Interviewer: The target is a DUF4031 domain-containing protein from Alphaproteobacteria. Its site spans strands, loops and helices rich in arginine and histidine, and the binder is an antibody Fv.

Target sequence: MTVYIDNARRHYRGMRMCHMVADSTEELFAMVDLIGVDRKHIQFRGLAKEHFDVCAAMRDKALAAGAVPVSSREIVRIMQSRNSS

Starting design: VH: QVQLQESGPGLVKPSETLSLTCTVSGGLIDDVQWSWIRQPPGKGLEWIGYIEIEEDTEYNPSLKSRVTISVDTAKNQFSLNLNSVTAADTAVYYCARFSGIFSSSGHYLEIEDVWGQGTPVTVSS VL: DIVMTQSPLSLPVTPGEPASMSCRSSQSVEEELGTLYLDWYLQKPGQSPQLLIYLAGYRASGVSDRFSGSGSGTNFTLKISRVEAEDVGVYYCMQAEDEPMTFGPGTKVDIK

In silico complex, binder last:
């Protein structure tokens, strides 16, 4: 059961936003509950693109909680594997 | 609660430099987007630029050659200088803070704006 | 620069009735995983702009659930389910996908 997070660092309102995905919606919710991101910010729930956008501070918390750092290319690969299940 | 207030001259002569200061109260200037936006009379909003203490300064390309934004952390202020003004620079000028909010428990809650009340500037002979 | 357009530019409304306005961008404000970097502001008469909606569909703190936003790619809609007198003002969309951040020209909402 794995949560993945990239280092996209898209600039938005002084934050550096990264993508966080997981093998399942349940794992994604468990991670955001742990690091303090509100579940309401989920994007594309139940679809291949399901993710959270998290700032650098929340990325640091996710990594400390066991999230696996990945490239943006790997994020795409993970999304594709969610479709095949 | 962070509050912002613009100050500076309301009248500037053409070709001179417009200088405005935004005074921040209720909190310290931190590493978020400290921005300037303007609104010409009867028109819409135009982003001028921002400064982030740790990262960078970014300006609207249409103004980049004439604009400087700076911060004075000791005075808890940030400032706008716009060189070589013309009548087209007549506007209400706003300072603003664009950021995310975290709860006291560290939860990321939402996006936050804080705007000053705006200061009118007229460019006229 | 991403050019933002809005329609209608003037929207007369009746209290109690729904209202809708649209915003269009000259290029997509959708990032690679589909997040929409499109915010909505209200500027009430004599006031500074205030944030209503961020990321196309999330209400800012303290904003009534009468307001909702939606859209995709280049097309965005702001809806008011039941207009109230305090809703008068100019509604701006703003893209934050690419710098410089750019605003639409505004939709002016007035009571009929």
């Amino acid at each position: 059961m794995t949560v993945y997070i990239d280092n996209a660092r898209r600039h938005y309102r002084g934050m550096r936003m990264c993508h966080m995905v997981a093998d399942s919606t349940e794992e994604l919710f468990a991670m955001v509950d742990l690091i303090g991101v509100d579940r309401k910010h989920i994007q594309f729930r139940g679809l291949a693109k399901e993710h959270f956008d998290v700032c650098a501070a929340m990325r640091d918390k996710a990594l400390a909680a066991g999230a696996v750092p990945v490239s943006s290319r790997e994020i795409v690969r993970i999304m594709q594997s969610r479709n095949s299940s | 609660q962070v509050q912002l207030q613009e100050s500076g001259p309301g009248l500037v002569k053409p070709s001179e430099t417009l200088s405005l200061t935004c005074t921040v109260s209720g909190g310290l200037i931190d590493d978020v987007q400290w921005s300037w936006i303007r609104q010409p009379p009867g028109k819409g909003l135009e982003w001028i630029g921002y400064i982030e203490i740790e990262e960078d300064t970014e300006y609207n390309p249409s103004l980049k050659s004439r604009v400087t934004i700076s911060v004075d952390t000791a005075k808890n202020q940030f400032s706008l200088n716009l060189n070589s003004v013309t009548a087209a620079d007549t506007a209400v000028y706003y300072c603003a803070r664009f950021s995310g909010i975290f709860s006291s428990s560290g939860h990321y809650l939402e996006i936050e704006d804080v705007w000053g009340q705006g200061t009118p500037v007229t460019v006229s002979s | 620069d991403i050019v933002m357009t809005q329609s209608p530019l003037s929207l007369p409304v009746t209290p109690g009735e729904p209202a809708s306005m649209s915003c269009r961008s000259s290029q997509s404000v959708e990032e690679e995983l589909g997040t929409l970097y499109l915010d909505w502001y209200l500027q009430k008469p004599g006031q500074s702009p205030q944030l209503l909606i961020y990321l196309a569909g999330y209400r800012a703190s303290g904003v009534s659930d009468r307001f909702s936003g939606s859209g995709s790619g280049t097309n965005f809609t702001l809806k008011i389910s039941r207009v109230e007198a305090e809703d008068v003002g100019v509604y701006y969309c703003m893209q934050a996908e690419d710098e410089p951040m750019t605003f639409g020209p505004g939709t002016k909402v007035d009571i009929k």

Designer: Every structure and effect here is predicted, with no binding measurements involved. Numbering is sequential along each chain. Binder residues are labelled heavy or light, and unlabelled residues are the target's. Each variant is compared with the working design, the best so far.

Interviewer: Heavy G100I replaces a CDR-H3 glycine that grazes R13 and M15. Does this variant bind less well?

Designer: Yes, it is predicted to bind far less well. Isoleucine rests against M15 and M17, but light D39 loses its packing against Y12. The loop may need glycine's small size or flexibility.

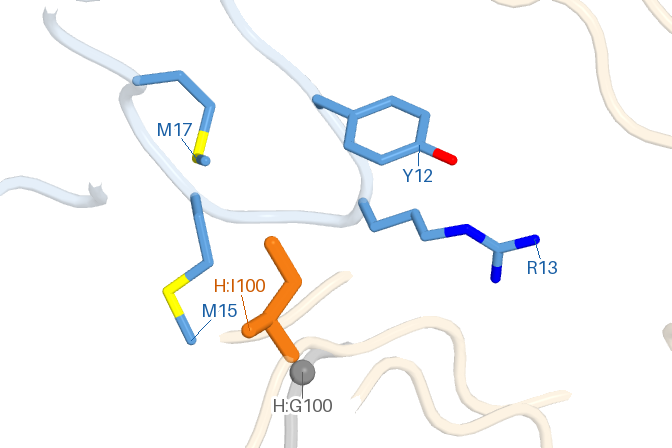
Heavy G100I beside Y12, R13, M15 and M17, with the old side chain gray, the new one orange and target residues blue. These views use one predicted model apiece and draw its polar contacts as dashes; the text counts only contacts that most of the models share.

Interviewer: Heavy F102 lies against C55 and M58, while framework light Y54 hydrogen-bonds to H41. Any binding benefit from heavy F102L with light Y54H?

Designer: None. The pair is a predicted liability. Leucine finds no lasting contact, and histidine only brushes Y12. Both smaller side chains may fall short of the old partners.

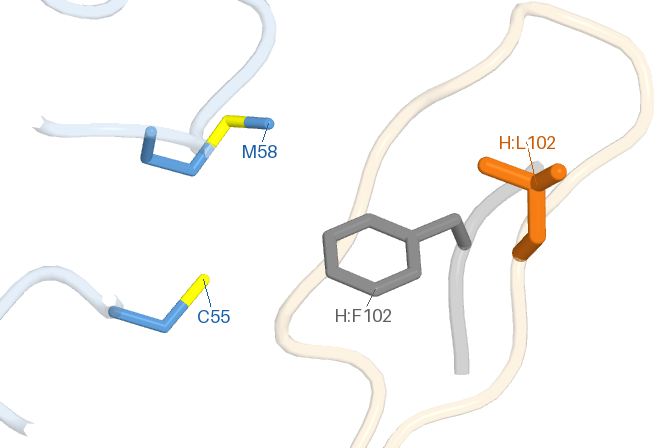
Heavy F102L with C55 and M58.

Interviewer: Light E97, in CDR-L3, forms a salt bridge with R10. Is complex formation favoured or disfavoured by light E97Y?

Designer: Favoured, in the prediction, so it joins the working design. Tyrosine packs against R10 and makes a backbone hydrogen bond to it. A broad surface may suit this arginine better than an opposite charge.

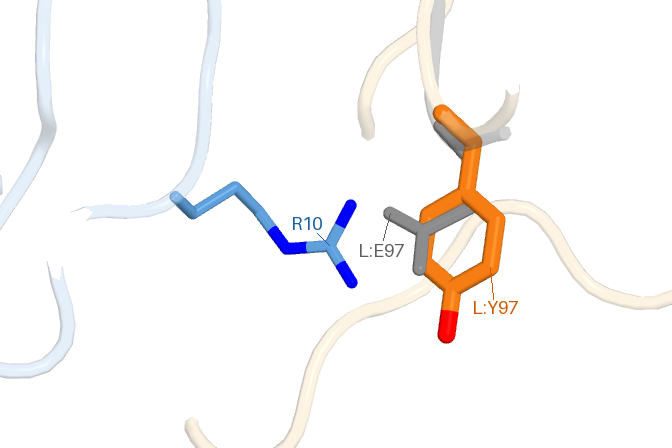
Light E97Y with R10.

Interviewer: Light A96M enlarges a CDR-L3 residue touching Y12. Does it bind less well?

Designer: No, just as well as modelled, and alanine stays. Methionine reaches both Y12 and R13, but the extra contact apparently adds little.

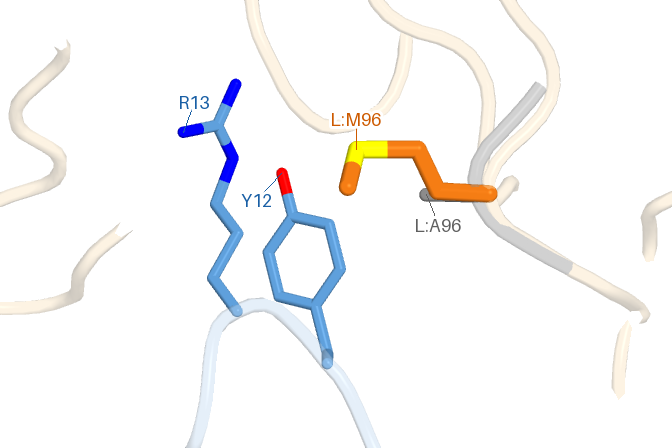
Light A96M with Y12 and R13.

Interviewer: Light G34N changes a CDR-L1 glycine skimming F44, and light A96I changes that alanine against Y12. Any benefit?

Designer: None. The pair is a large predicted liability. No reliable pose emerges, so contacts cannot explain it. Losing glycine might strain the loop, or branched isoleucine might crowd a space that accepts flexible methionine.

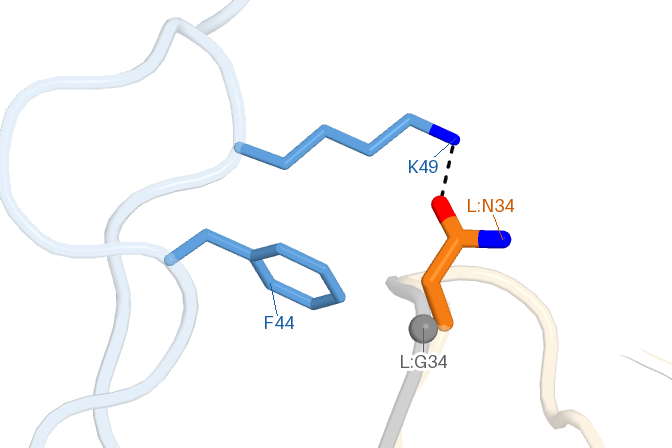
Light G34N with F44 and K49.

Interviewer: Light E31, in CDR-L1, touches R10, hydrogen-bonds to H19 and sits near the similarly charged D53. Does light E31D favour or disfavour the complex?

Designer: Neither; predicted formation is unaffected, and glutamate stays. The shorter aspartate gives up packing against R10 and H19 but keeps the hydrogen bond and the charge near D53, which may explain the tie.

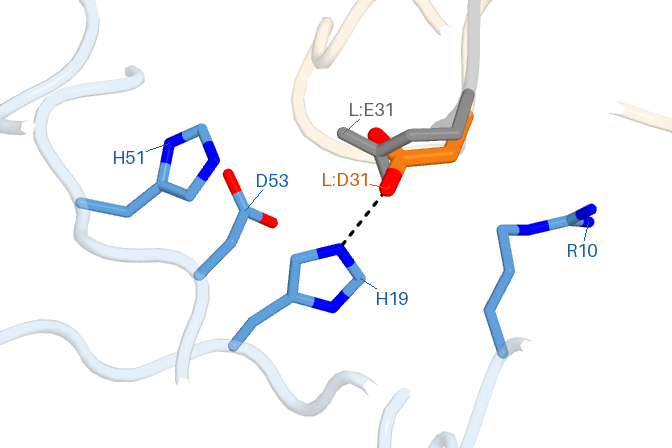
Light E31D with R10, H19, H51 and D53.

Interviewer: Heavy F102L with light Y97L replaces the ring against C55 and M58 and the ring against R10. Does this variant bind less well?

Designer: No, its computed binding is about equal, so neither is kept. Heavy L102 touches M58, and light L97 retains the packing and backbone bond to R10. That suggests light position 97 does not require a ring.

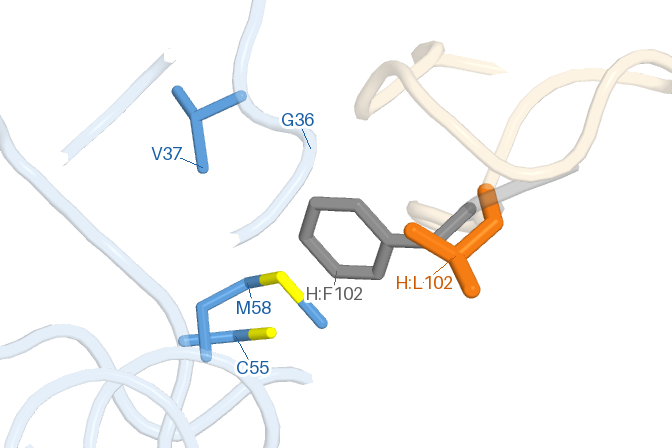
Heavy F102L with G36, V37, C55 and M58.

Interviewer: Heavy Q33, in CDR-H1, hydrogen-bonds to H11, and light Y37, in CDR-L1, lies against R10 and Y12. Any benefit from heavy Q33L with light Y37M?

Designer: None; predicted binding is far worse. Methionine keeps both partners, but leucine touches only R13 and G14. H11 loses its hydrogen bonds to heavy positions 33, 50 and 52. Breaking that polar network is a likely cause, though neither change is isolated.

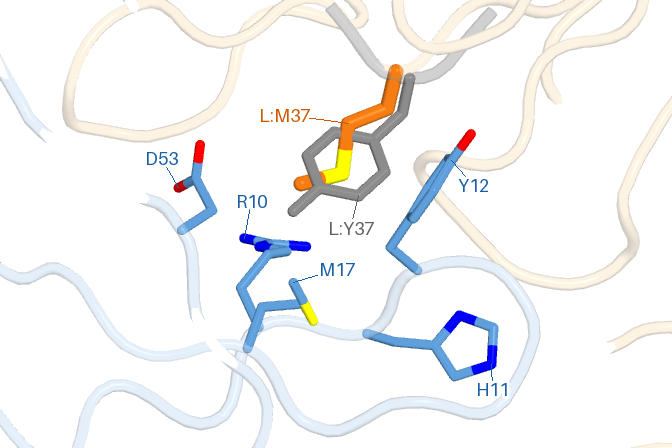
Light Y37M with R10, H11, Y12, M17 and D53.

Interviewer: Heavy F98E changes a CDR-H3 ring brushing R13 and G14, while light Y37D changes the ring against R10 and Y12. Is the complex favoured or disfavoured?

Designer: Strongly disfavoured, as modelled. Glutamate forms a salt bridge with R13 and aspartate bonds to the Y12 backbone, but the pose shifts and heavy Q33 and heavy Y50 lose their H11 bonds. Burying two charges may cost more than the new bonds repay.

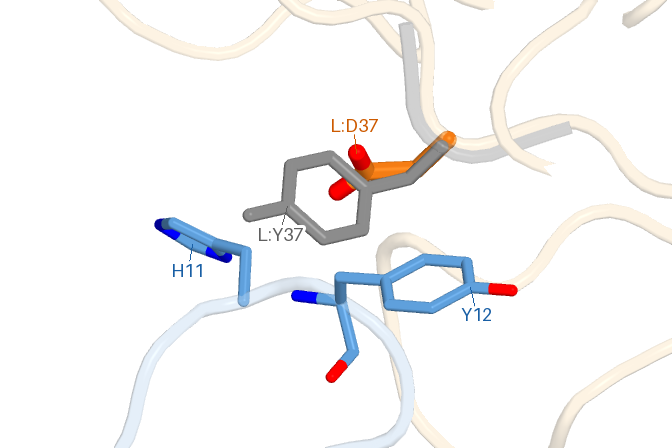
Light Y37D with H11 and Y12, the old binder laid onto the new pose.

Interviewer: Heavy S99, in CDR-H3, grazes R13, and light E31 contacts R10 and H19. Any benefit from heavy S99G with light E31D?

Designer: Yes, a predicted benefit, and both carry forward. Glycine still grazes R13, and aspartate holds H19. Heavy Y108 gains M15 and light Y97 adds a bond to R10, although the salt bridge from heavy E55 to R16 goes. Light E31D alone is neutral, so I suspect glycine lets the loop settle, perhaps with help from the aspartate.

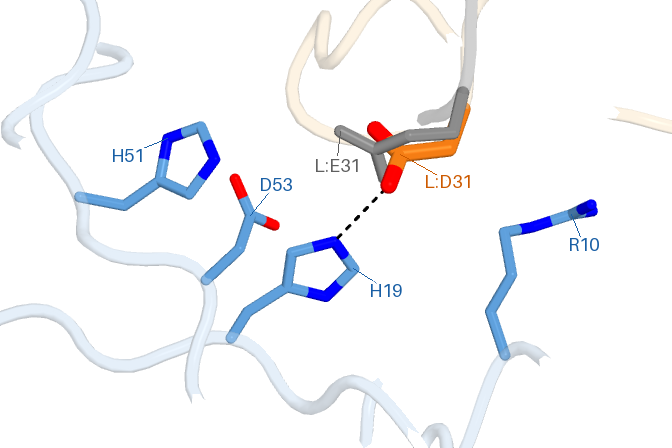
Light E31D with R10, H19, H51 and D53.

Interviewer: Light D31R reverses the charge bonded to H19 near D53, and light Y37V shrinks the residue against R10 and Y12. Does the pair bind less well?

Designer: Yes, less well in the prediction. Arginine touches R10 and bonds to the H11 backbone instead of H19. Valine reaches only Y12, and light Y97 loses its R10 hydrogen bonds. These losses probably outweigh any relief of repulsion near D53.

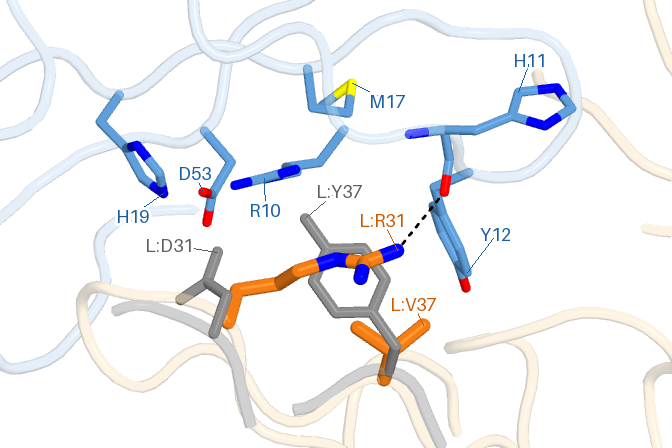
Light D31R and light Y37V with R10, H11, Y12, M17, H19 and D53.

Interviewer: Heavy G106, in CDR-H3, skims M58. Light Y58, in CDR-L2, bonds to the H41 and I42 backbones and touches Q43. Do heavy G106N and light Y58F favour or disfavour the complex?

Designer: They are predicted to favour it, and both enter the working design. Asparagine brushes K61, while phenylalanine packs against H41 and Q43 without the hydrogen bonds. The hydroxyl seems dispensable, but the contacts do not explain the gain or show which change supplies it.

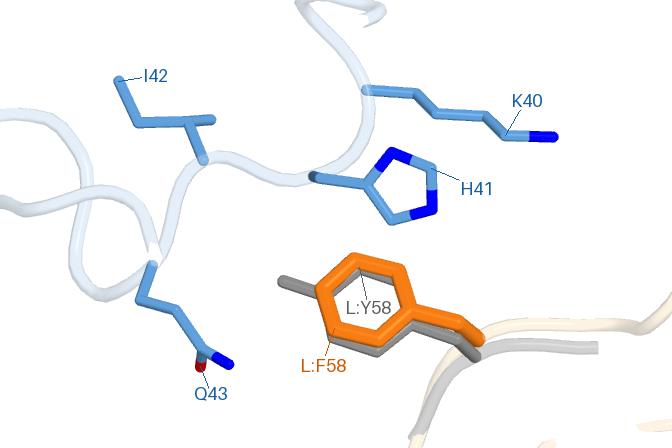
Light Y58F with K40, H41, I42 and Q43.

Interviewer: Heavy D31G removes a CDR-H1 side chain at a position scarcely touching G14. Does it bind less well?

Designer: No, just as well by computation, and aspartate stays. Glycine has the same faint contact, so this position probably contributes little.

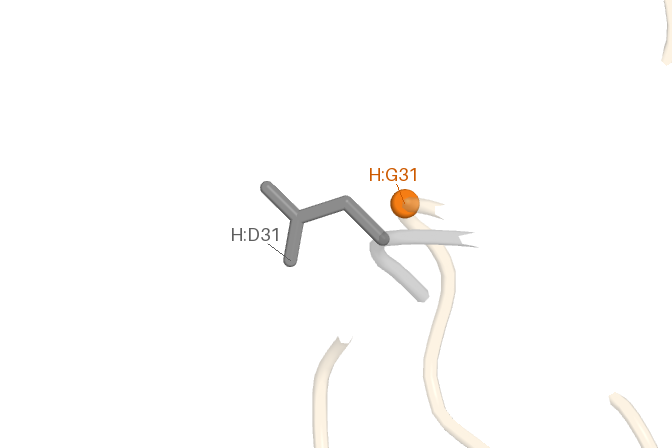
Heavy D31G, with no target residue close enough to draw.

Interviewer: Light L33, in CDR-L1, nestles against H19, H51 and I75, and light Y37 against R10 and Y12. Any benefit from light L33I with light Y37S?

Designer: None. It's a predicted liability. Isoleucine keeps all three partners, but serine loses R10, and heavy Y50 and heavy E52 lose contacts with H11. The missing ring may be responsible, though light Y37 is never changed alone.

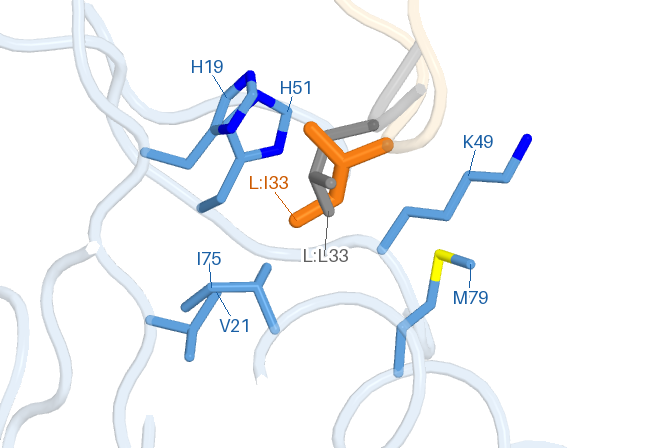
Light L33I with H19, V21, K49, H51, I75 and M79.

Interviewer: Heavy N106 just reaches K61. Is complex formation favoured or disfavoured by heavy N106S?

Designer: Neither, as modelled, so asparagine remains. Serine has no consistent target contact, which suggests that touching K61 matters little.

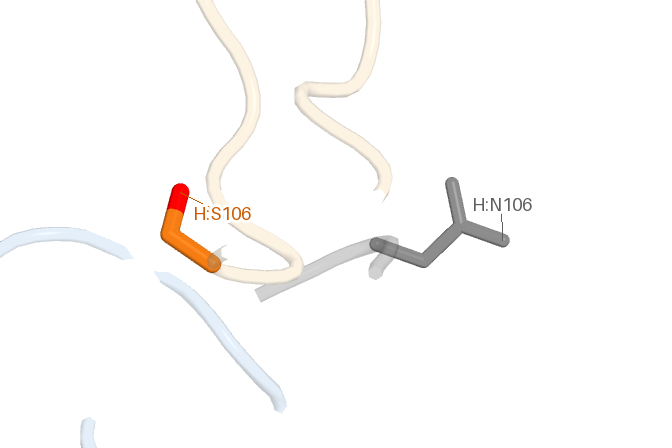
Heavy N106S, the old binder laid onto the new pose, with no target residue close enough to draw.

Interviewer: Light Y54W enlarges the ring that packs against and hydrogen-bonds to H41. Does it bind less well?

Designer: No, it is expected to bind about as well, and tyrosine stays. Tryptophan keeps the packing without the bond, so a large ring may suffice.

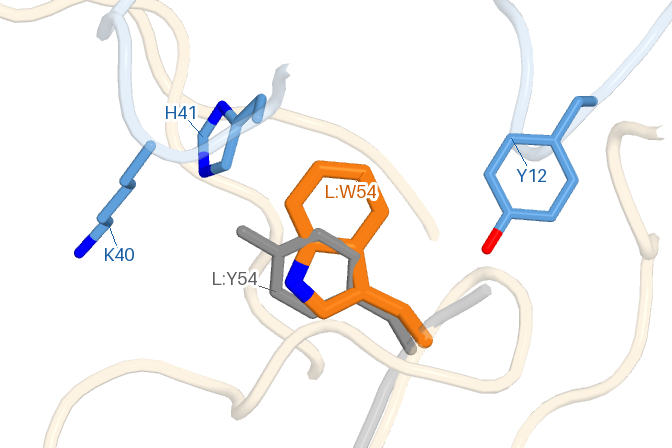
Light Y54W with Y12, K40 and H41.

Interviewer: Which design is best overall?

Designer: The one carrying heavy S99G and G106N with light E31D, Y58F and E97Y. It is predicted to bind far better than the start, with a confidently modelled interface.

Final design: VH: QVQLQESGPGLVKPSETLSLTCTVSGGLIDDVQWSWIRQPPGKGLEWIGYIEIEEDTEYNPSLKSRVTISVDTAKNQFSLNLNSVTAADTAVYYCARFGGIFSSSNHYLEIEDVWGQGTPVTVSS VL: DIVMTQSPLSLPVTPGEPASMSCRSSQSVEDELGTLYLDWYLQKPGQSPQLLIYLAGFRASGVSDRFSGSGSGTNFTLKISRVEAEDVGVYYCMQAYDEPMTFGPGTKVDIK

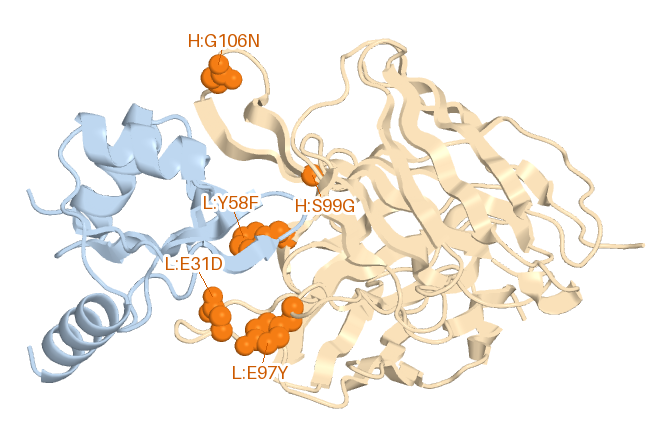
The whole final complex, with the target pale blue, the binder pale orange and side chains that differ from the start as orange spheres.

Interviewer: What does this target want from a binder?

Designer: The predictions favour a close fit around R10 through R13. H11 takes polar partners in heavy Q33, Y50 and E52. R13 pairs with the acids heavy D113 and light D39. Y12 lies against light Y37, L55 and A96, while R10 suits tyrosine, or perhaps leucine, at light 97.

Around that core, they favour an acid at light 31 for H19, an aliphatic side chain at light 33, large rings at light 54 and 58 for H41, and glycines at heavy 99 and 100. They argue against bulk at heavy 100. From paired changes only, they also warn against replacing light Y37, disturbing the H11 network, combining light G34N with A96I, or swapping core rings for acids simply because the site is rich in arginine.